The target is a CENP-V/GFA domain-containing protein.

Target sequence: MLNLSCLCGQIRITLQKRPDFIHECNCTLCSKTGARWGYFHPSEVSVEGRASGYCRADKGEPNANVQFCSNCGSTTHFVLTDKAVSRFGNSVMGVNMWLAEPQDLAGIELRYPDGRAWSGEGDFAYVREARIIGCEAAAG

Starting minibinder sequence: QPDREYRRSPEHARKAAAIRRAYEEARRALREAGDDESSPEYKRAKRRLHRAMMKLVGLILSLGYKPGN

Folding the sequences together gives this model.
Amino acid sequence: MLNLSCLCGQIRITLQKRPDFIHECNCTLCSKTGARWGYFHPSEVSVEGRASGYCRADKGEPNANVQFCSNCGSTTHFVLTDKAVSRFGNSVMGVNMWLAEPQDLAGIELRYPDGRAWSGEGDFAYVREARIIGCEAAAG
Amino acid sequence: QPDREYRRSPEHARKAAAIRRAYEEARRALREAGDDESSPEYKRAKRRLHRAMMKLVGLILSLGYKPGN
Repeated sequence: MLNLSCLCGQIRITLQKRPDFIHECNCTLCSKTGARWGYFHPSEVSVEGRASGYCRADKGEPNANVQFCSNCGSTTHFVLTDKAVSRFGNSVMGVNMWLAEPQDLAGIELRYPDGRAWSGEGDFAYVREARIIGCEAAAG
Repeated sequence: QPDREYRRSPEHARKAAAIRRAYEEARRALREAGDDESSPEYKRAKRRLHRAMMKLVGLILSLGYKPGN
């Protein structure tokens, strides 16, 4: 079990488990929100407090509703839009892992997908090699 | 019309359903591989799940957009 909060503490997130990996993507959404994502099934995540949401205005049918704290500005998580749920089920959500205490992320693989160049088809390329959080010390 | 690809089609619906199904099946396979994270079975199931999750997440975040996100 892992506990996260926005900067001001009004939004609190409880995760049943640590994420299997964390994405630090360079796409417009991720770079402008400043988020790095852990992905979860929604049944694994509990959110307390009321976040505000944003769907990308440059998308005709956005699939993700990005949540943030209107008091402190922290990006907290994304959930699927209602239309995305009708297509994919409520199958995944993202949590901004910057909101976790650094020691709680040790050992997790941090990946750097090239979302900016991604064609929308096939596998992601990566802009650099993955790292293990907490293992970048001189010995490692 | 700035984004005609955002309109749904039967082909997009089939692709989305297949991706969702592959993700759900990969989640099940990991649960069935047991708790020994060092075993080859667990490692294969985890890689399968990560690939399926990447396709699902990529489709969720990119559907209806042009390249150059």

Every structure and effect on binding described here is a computed prediction, presumably a reasonable guess but not a measurement.

## Variant 1: E24K

Binder Glu24, in helix 2, only grazes target Ser91. Reversing its charge with E24K is expected to weaken binding. The variant has no reliable modelled pose, and so slight an original contact does not explain the loss. The starting design remains the running best.

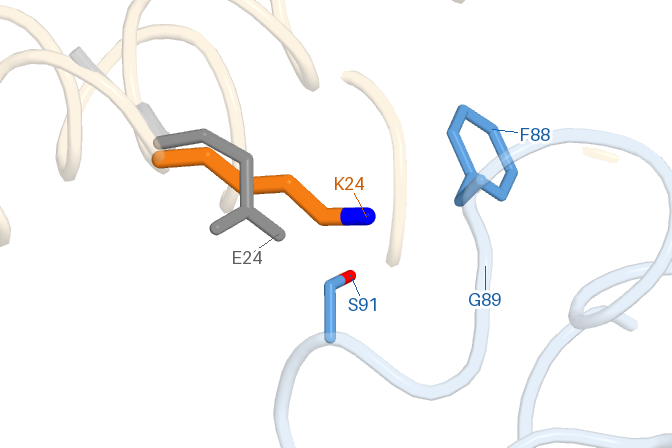
E24K laid onto the earlier pose near target Phe88, Gly89 and Ser91, with the old side chain gray, the new one orange and target residues blue. Each close-up shows one of several predicted models, with close polar atoms joined by dashes; the text counts only contacts that most of the models share.

## Variant 2: R20K

Binder Arg20, in helix 2, lies against target Phe88 and hydrogen-bonds to its backbone. R20K likely makes little difference and is not kept. Lysine loses the hydrogen bond but preserves the packing, which suggests that this bond is dispensable.

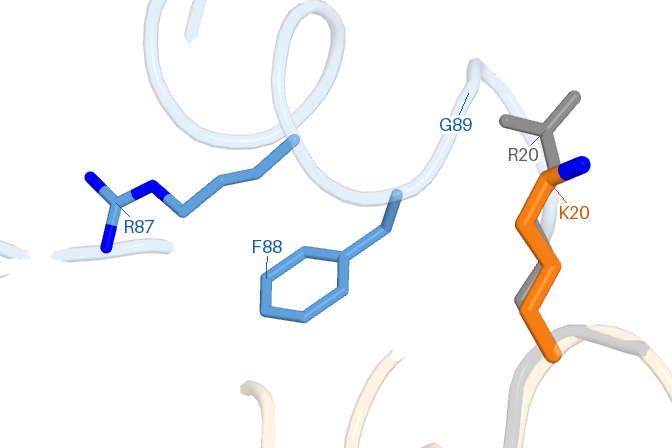
R20K beside target Arg87, Phe88 and Gly89.

## Variant 3: M53D

Binder Met53, in helix 3, rests against target Phe21 and Tyr39. In a word, the prediction for M53D is worse. No dependable pose emerges, and methionine stays. A short, charged aspartate probably cannot cover these aromatic rings or repay the cost of shedding its water.

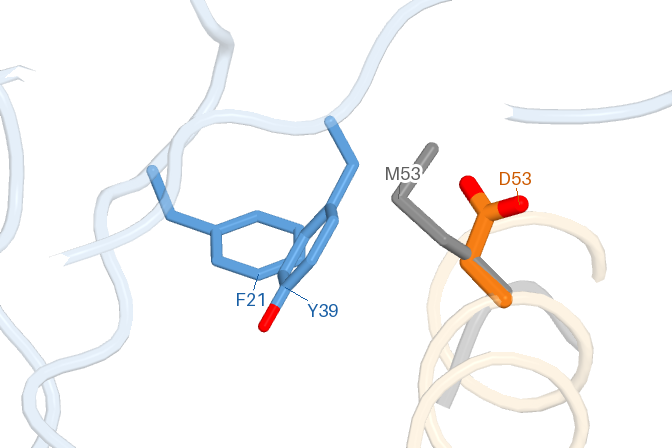
M53D beside target Phe21 and Tyr39.

## Variant 4: E24R/I60V/L63H

Binder Glu24 brushes target Ser91. In helix 3, Ile60 contacts target Leu80 and Asn63, with a backbone hydrogen bond to the latter, and Leu63 in the following loop also meets that asparagine. Compared with the running best, E24R/I60V/L63H is predicted to be equivalent and is set aside.

Arg24 finds no lasting partner, and Val60 keeps the packing without the hydrogen bond. His63 touches target Lys59 and Asn63 and bonds through its backbone to target Arg56. These gains and losses may cancel.

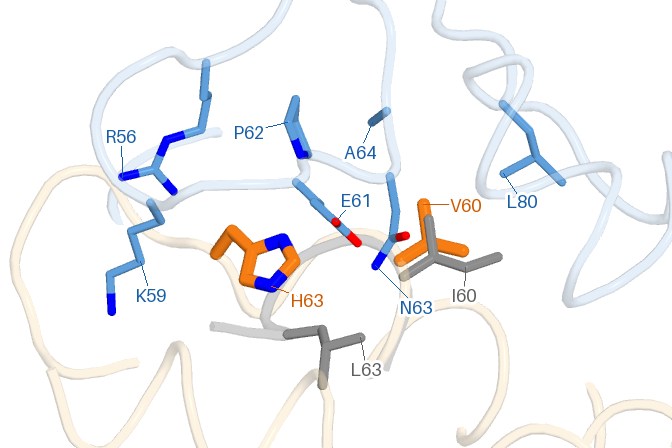
L63H and I60V near target Arg56, Lys59, Asn63 and Leu80, with the old binder laid onto the new pose.

## Variant 5: G64K

Gly64, in the binder's loop, just reaches target Lys59. For the G64K variant, predicted binding persists essentially unchanged, so glycine stays. The pose shifts, but lysine only skims target Lys59 and Gly115, apparently too lightly to matter.

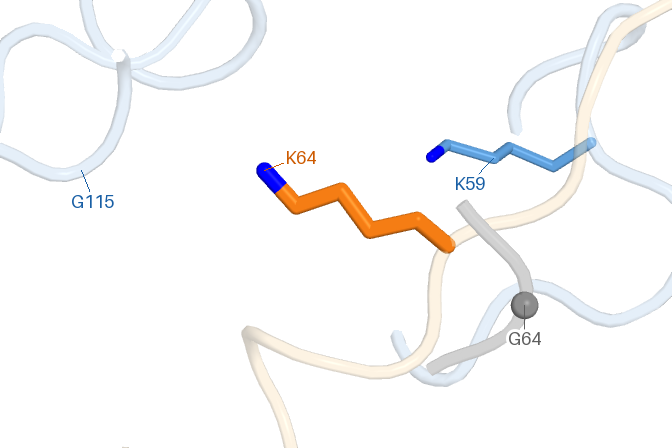
G64K near target Lys59 and Gly115.

## Variant 6: L63A

L63A shortens the binder loop residue that leans on target Asn63. As far as predicted binding goes, the replacement is neutral, and it is not adopted. Alanine makes only a glancing contact with target Lys59, so the leucine's packing seems to contribute little.

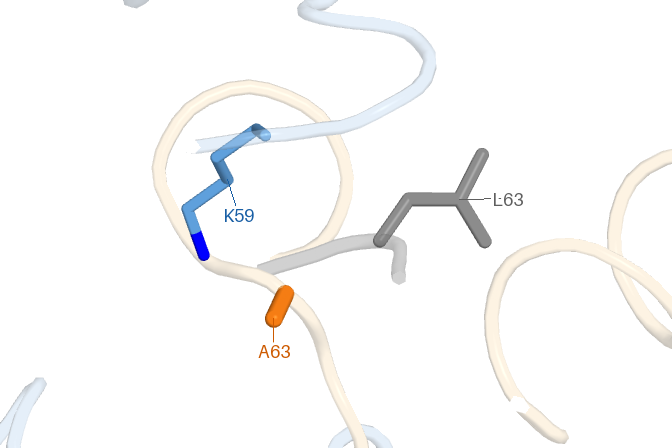
L63A near target Lys59, with the old binder laid onto the new pose.

## Variant 7: H12Y

Binder His12, in helix 2, has no consistent contact with the target. H12Y is expected to improve binding and becomes the running best. In a shifted pose, tyrosine hydrogen-bonds to target Asn63 and lies against target Arg87. Its longer reach probably lets it offer a ring to one residue and a hydroxyl to the other.

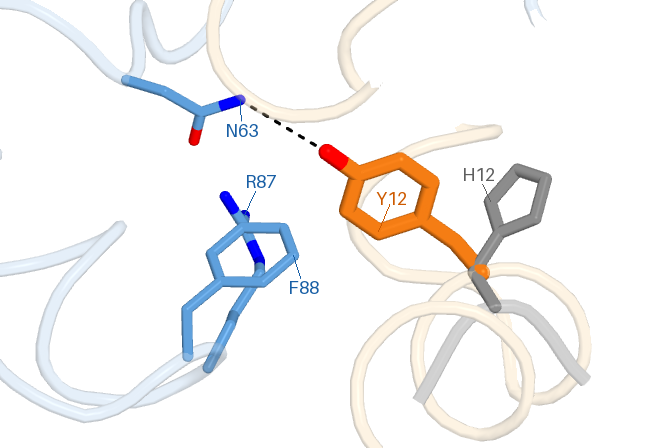
H12Y among target Asn63, Arg87 and Phe88.

## Variant 8: D3S/Y12F/R20L

Binder Asp3, in helix 1, grazes target Lys59 and Gly60. Tyr12 engages target Asn63 and Arg87, while Arg20 packs and hydrogen-bonds at target Phe88. D3S/Y12F/R20L is likely a setback and is dropped.

The pose moves, Ser3 has no stable contact, and Leu20 retains only the packing. Phe12 loses the hydrogen bond and scarcely reaches target Arg87. The missing hydroxyl is a plausible cause, but this variant does not isolate it.

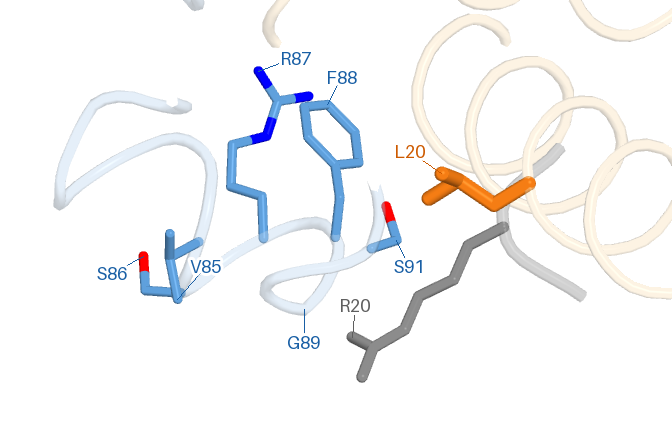
R20L near target Arg87, Phe88 and Gly89.

## Variant 9: K15A/L61P/L63I

Binder Lys15, in helix 2, forms a salt bridge with target Glu121. Leu61, in helix 3, sits against target Phe78, and binder Leu63 now has no regular partner. The prediction for K15A/L61P/L63I is, in short, far worse, and none of it is kept.

No trustworthy pose is found. Proline lacks a backbone amide hydrogen and may distort the end of helix 3, although removing the salt bridge could also contribute.

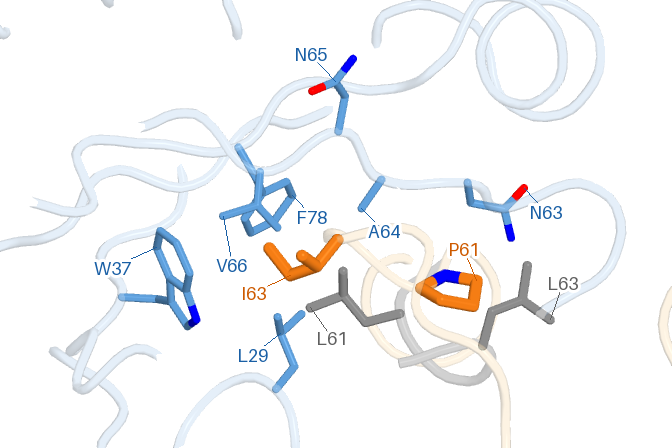
L63I and L61P laid onto the earlier pose near target Leu29, Trp37, Asn63 and Phe78.

## Variant 10: S62F

Binder Ser62, at the end of helix 3, lightly touches target Lys59. Against the running best, S62F is computed to be better, and it is carried forward with H12Y.

Phenylalanine settles against target Cys25, Pro113, Gly115 and Phe124, probably burying a largely nonpolar patch that serine cannot cover. Binder Leu61 also gains contact with target Cys30, and binder Asn69 pairs its backbone with that of target Arg116.

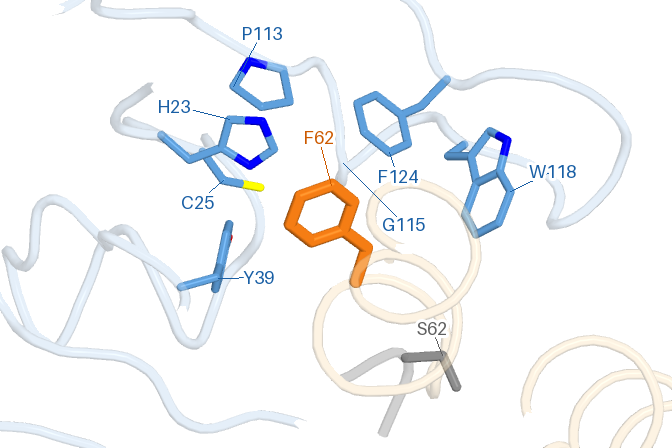
S62F among target Cys25, Pro113, Gly115 and Phe124.

## Variant 11: R20W/H50F/G58L

Binder Arg20 now lies along target Phe88 and Gly89. In helix 3, His50 contacts target Phe21 and hydrogen-bonds to target Arg111, while Gly58 skims target Trp118 and Phe124. For R20W/H50F/G58L, predicted binding deteriorates sharply, and the variant is discarded.

Trp20 spreads over target Leu80, Phe88, Ser91 and Val92. Phe50 keeps its neighbors without the hydrogen bond, and Leu58 presses on the rings that glycine skimmed. Meanwhile binder Tyr12, Leu56 and Ile60 lose target Phe88, so the added bulk may displace existing packing.

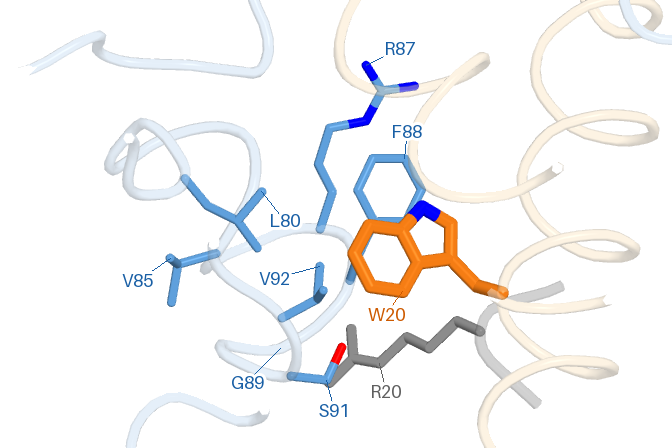
R20W among target Leu80, Phe88, Ser91 and Val92.

## Variant 12: G58V

G58V alters only the binder glycine facing target Trp118 and Phe124. For modelled binding, it is strongly detrimental, and glycine stays.

Valine contacts both rings, but binder Leu56 loses target Phe88, and binder Leu61 loses target Cys30 and Tyr39. Together with the preceding variant, this suggests that a bulky side chain here keeps helix 3 from seating closely.

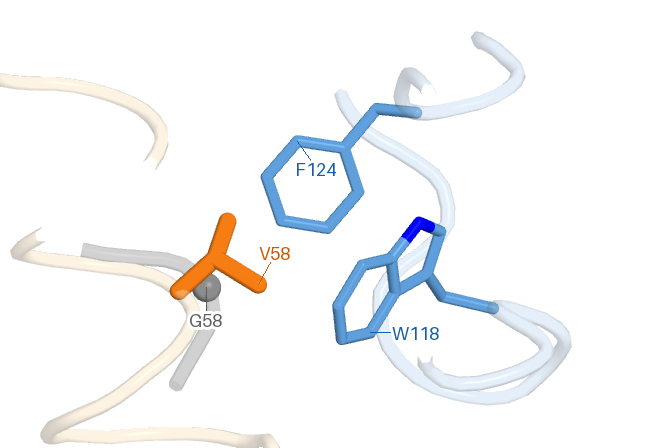
G58V facing target Trp118 and Phe124.

## Variant 13: K55R

Binder Lys55, in helix 3, makes no sustained target contact. K55R is expected to leave binding as it is and is not retained. Arginine preserves the charge and only brushes target Gly122, consistent with a peripheral position.

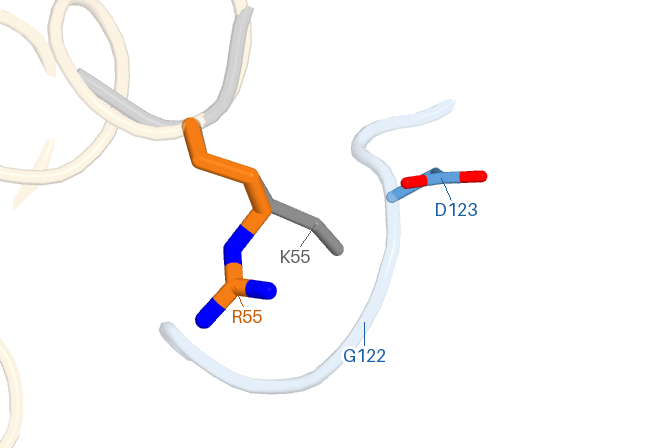
K55R near target Gly122 and Asp123.

## Variant 14: R4T/Y12E/H50W

Binder Arg4, in helix 1, rests on target Lys59 and Gly60. Tyr12 engages target Asn63, Arg87 and Phe88, and His50 meets target Phe21 and Arg111. R4T/Y12E/H50W is likely a major setback, and the running best stands.

Thr4 and Glu12 both disengage, while Trp50 packs without the hydrogen bond to target Arg111. Loss of the tyrosine is a reasonable suspect given its earlier benefit, but the replacements cannot be judged separately.

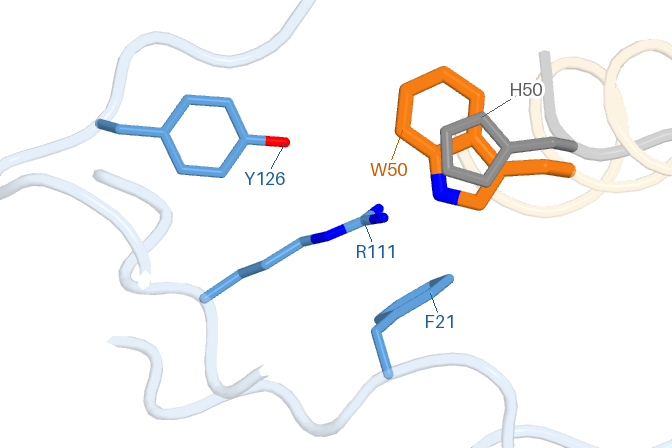
H50W beside target Phe21, Arg111 and Tyr126.

## Variant 15: V57W

Binder Val57, in helix 3, sits against target Tyr39. Put briefly, the prediction for V57W is much worse, so valine stays.

Tryptophan adds a hydrogen bond to target Tyr39 and reaches target Phe124, yet binder Leu61 loses target Cys30 and binder Phe62 loses target Pro113. The large ring probably crowds the site and disturbs the packing farther along the helix.

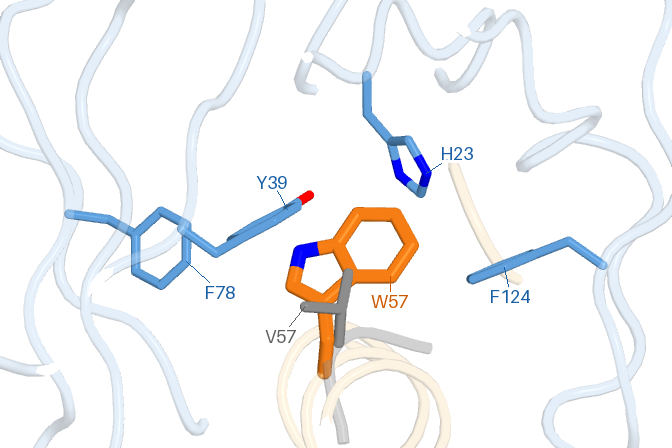
V57W among target His23, Tyr39, Phe78 and Phe124.

## Variant 16: L49F/M53L/M54N

In the binder's helix 3, Leu49 has no persistent contact, Met53 now touches target Tyr39 and Val92, and Met54 covers target Phe21, His23 and Phe124. Relative to the running best, L49F/M53L/M54N is predicted to be better, and all three replacements are carried forward.

Phe49 grazes target Asp20, Leu53 fits against target Phe21 and Tyr39, and Asn54 keeps only target Phe124. Binder His50 switches its hydrogen bond from target Arg111 to Asp20. Leucine, unlike aspartate, preserves the nonpolar character of position 53, but the contacts do not reveal which replacement brings the gain.

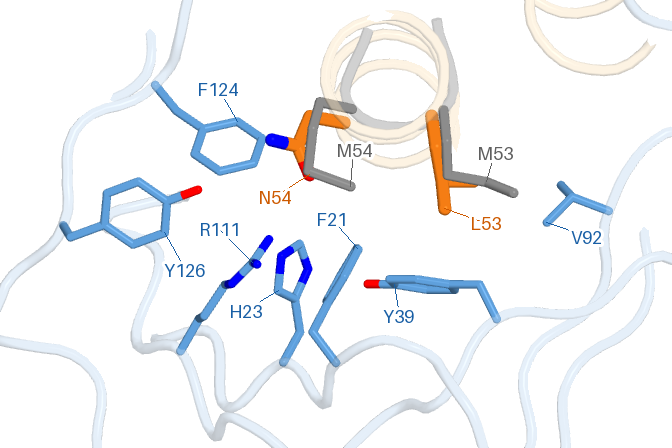
M54N and M53L near target Phe21, His23, Tyr39 and Phe124.

## Variant 17: R4H

Binder Arg4 now leans on target Gly60. For the R4H variant, modelled binding remains about the same, and arginine stays. His4 forms a hydrogen bond between its backbone and that of target Gly60, an interaction that needs no particular side chain.

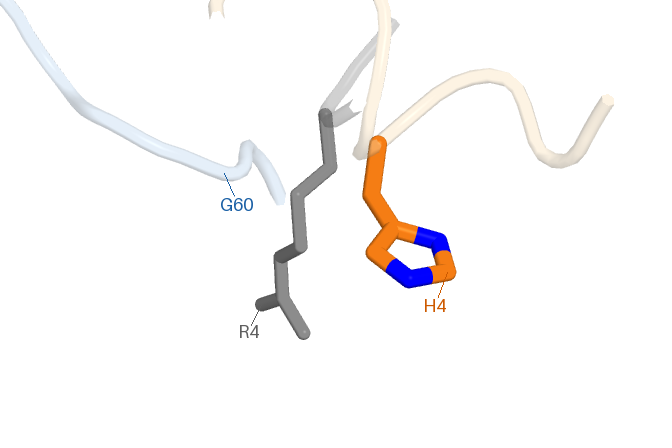
R4H beside target Gly60.

## Variant 18: R4Y

R4Y places a larger ring where binder Arg4 meets target Gly60. In terms of expected binding, the replacement is neutral and is not adopted. Tyrosine rests on the same glycine, suggesting that several side chains serve equally well here.

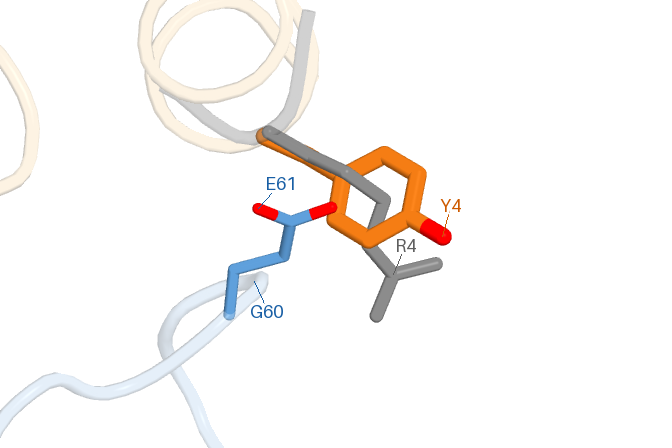
R4Y beside target Gly60 and Glu61.

## The resulting design

The best design overall carries H12Y/L49F/M53L/M54N/S62F. It is predicted to bind far better than the start, and its interface is modelled with confidence.

Final sequence: QPDREYRRSPEYARKAAAIRRAYEEARRALREAGDDESSPEYKRAKRRFHRALNKLVGLILFLGYKPGN

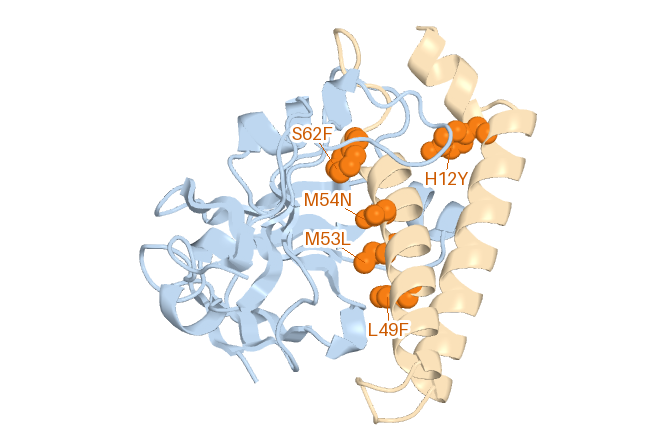
The final complex, with the target pale blue, the binder pale orange and side chains that differ from the start as orange spheres.

The predictions favor a binder whose helix 3 lays a closely fitted nonpolar face on the target's aromatic residues. Binder Leu53 and Val57 cover the region of target Phe21 and Tyr39, Leu56 and Ile60 meet target Phe88, and Leu61 reaches target Trp37 and Phe78. Two aromatic side chains are supported by single replacements: Phe62, on the patch around target Cys25, Pro113 and Phe124, and Tyr12, which links target Asn63 and Arg87.

Polar contacts surround this core. Binder Lys15, Lys46 and Arg51 pair with target Glu121, Asp20 and Asp123, respectively, and binder His50 hydrogen-bonds to target Asp20, although none of these is tested alone. Binder positions 4, 55, 63 and 64 tolerate the single replacements tried.

The predictions disfavor aspartate at binder position 53, lysine at 24 and, less certainly, proline at 61 or removal of Tyr12. They most clearly favor a compact side chain at 57 and glycine at 58, where larger residues appear to gain local contacts at the expense of the fit of the whole helix.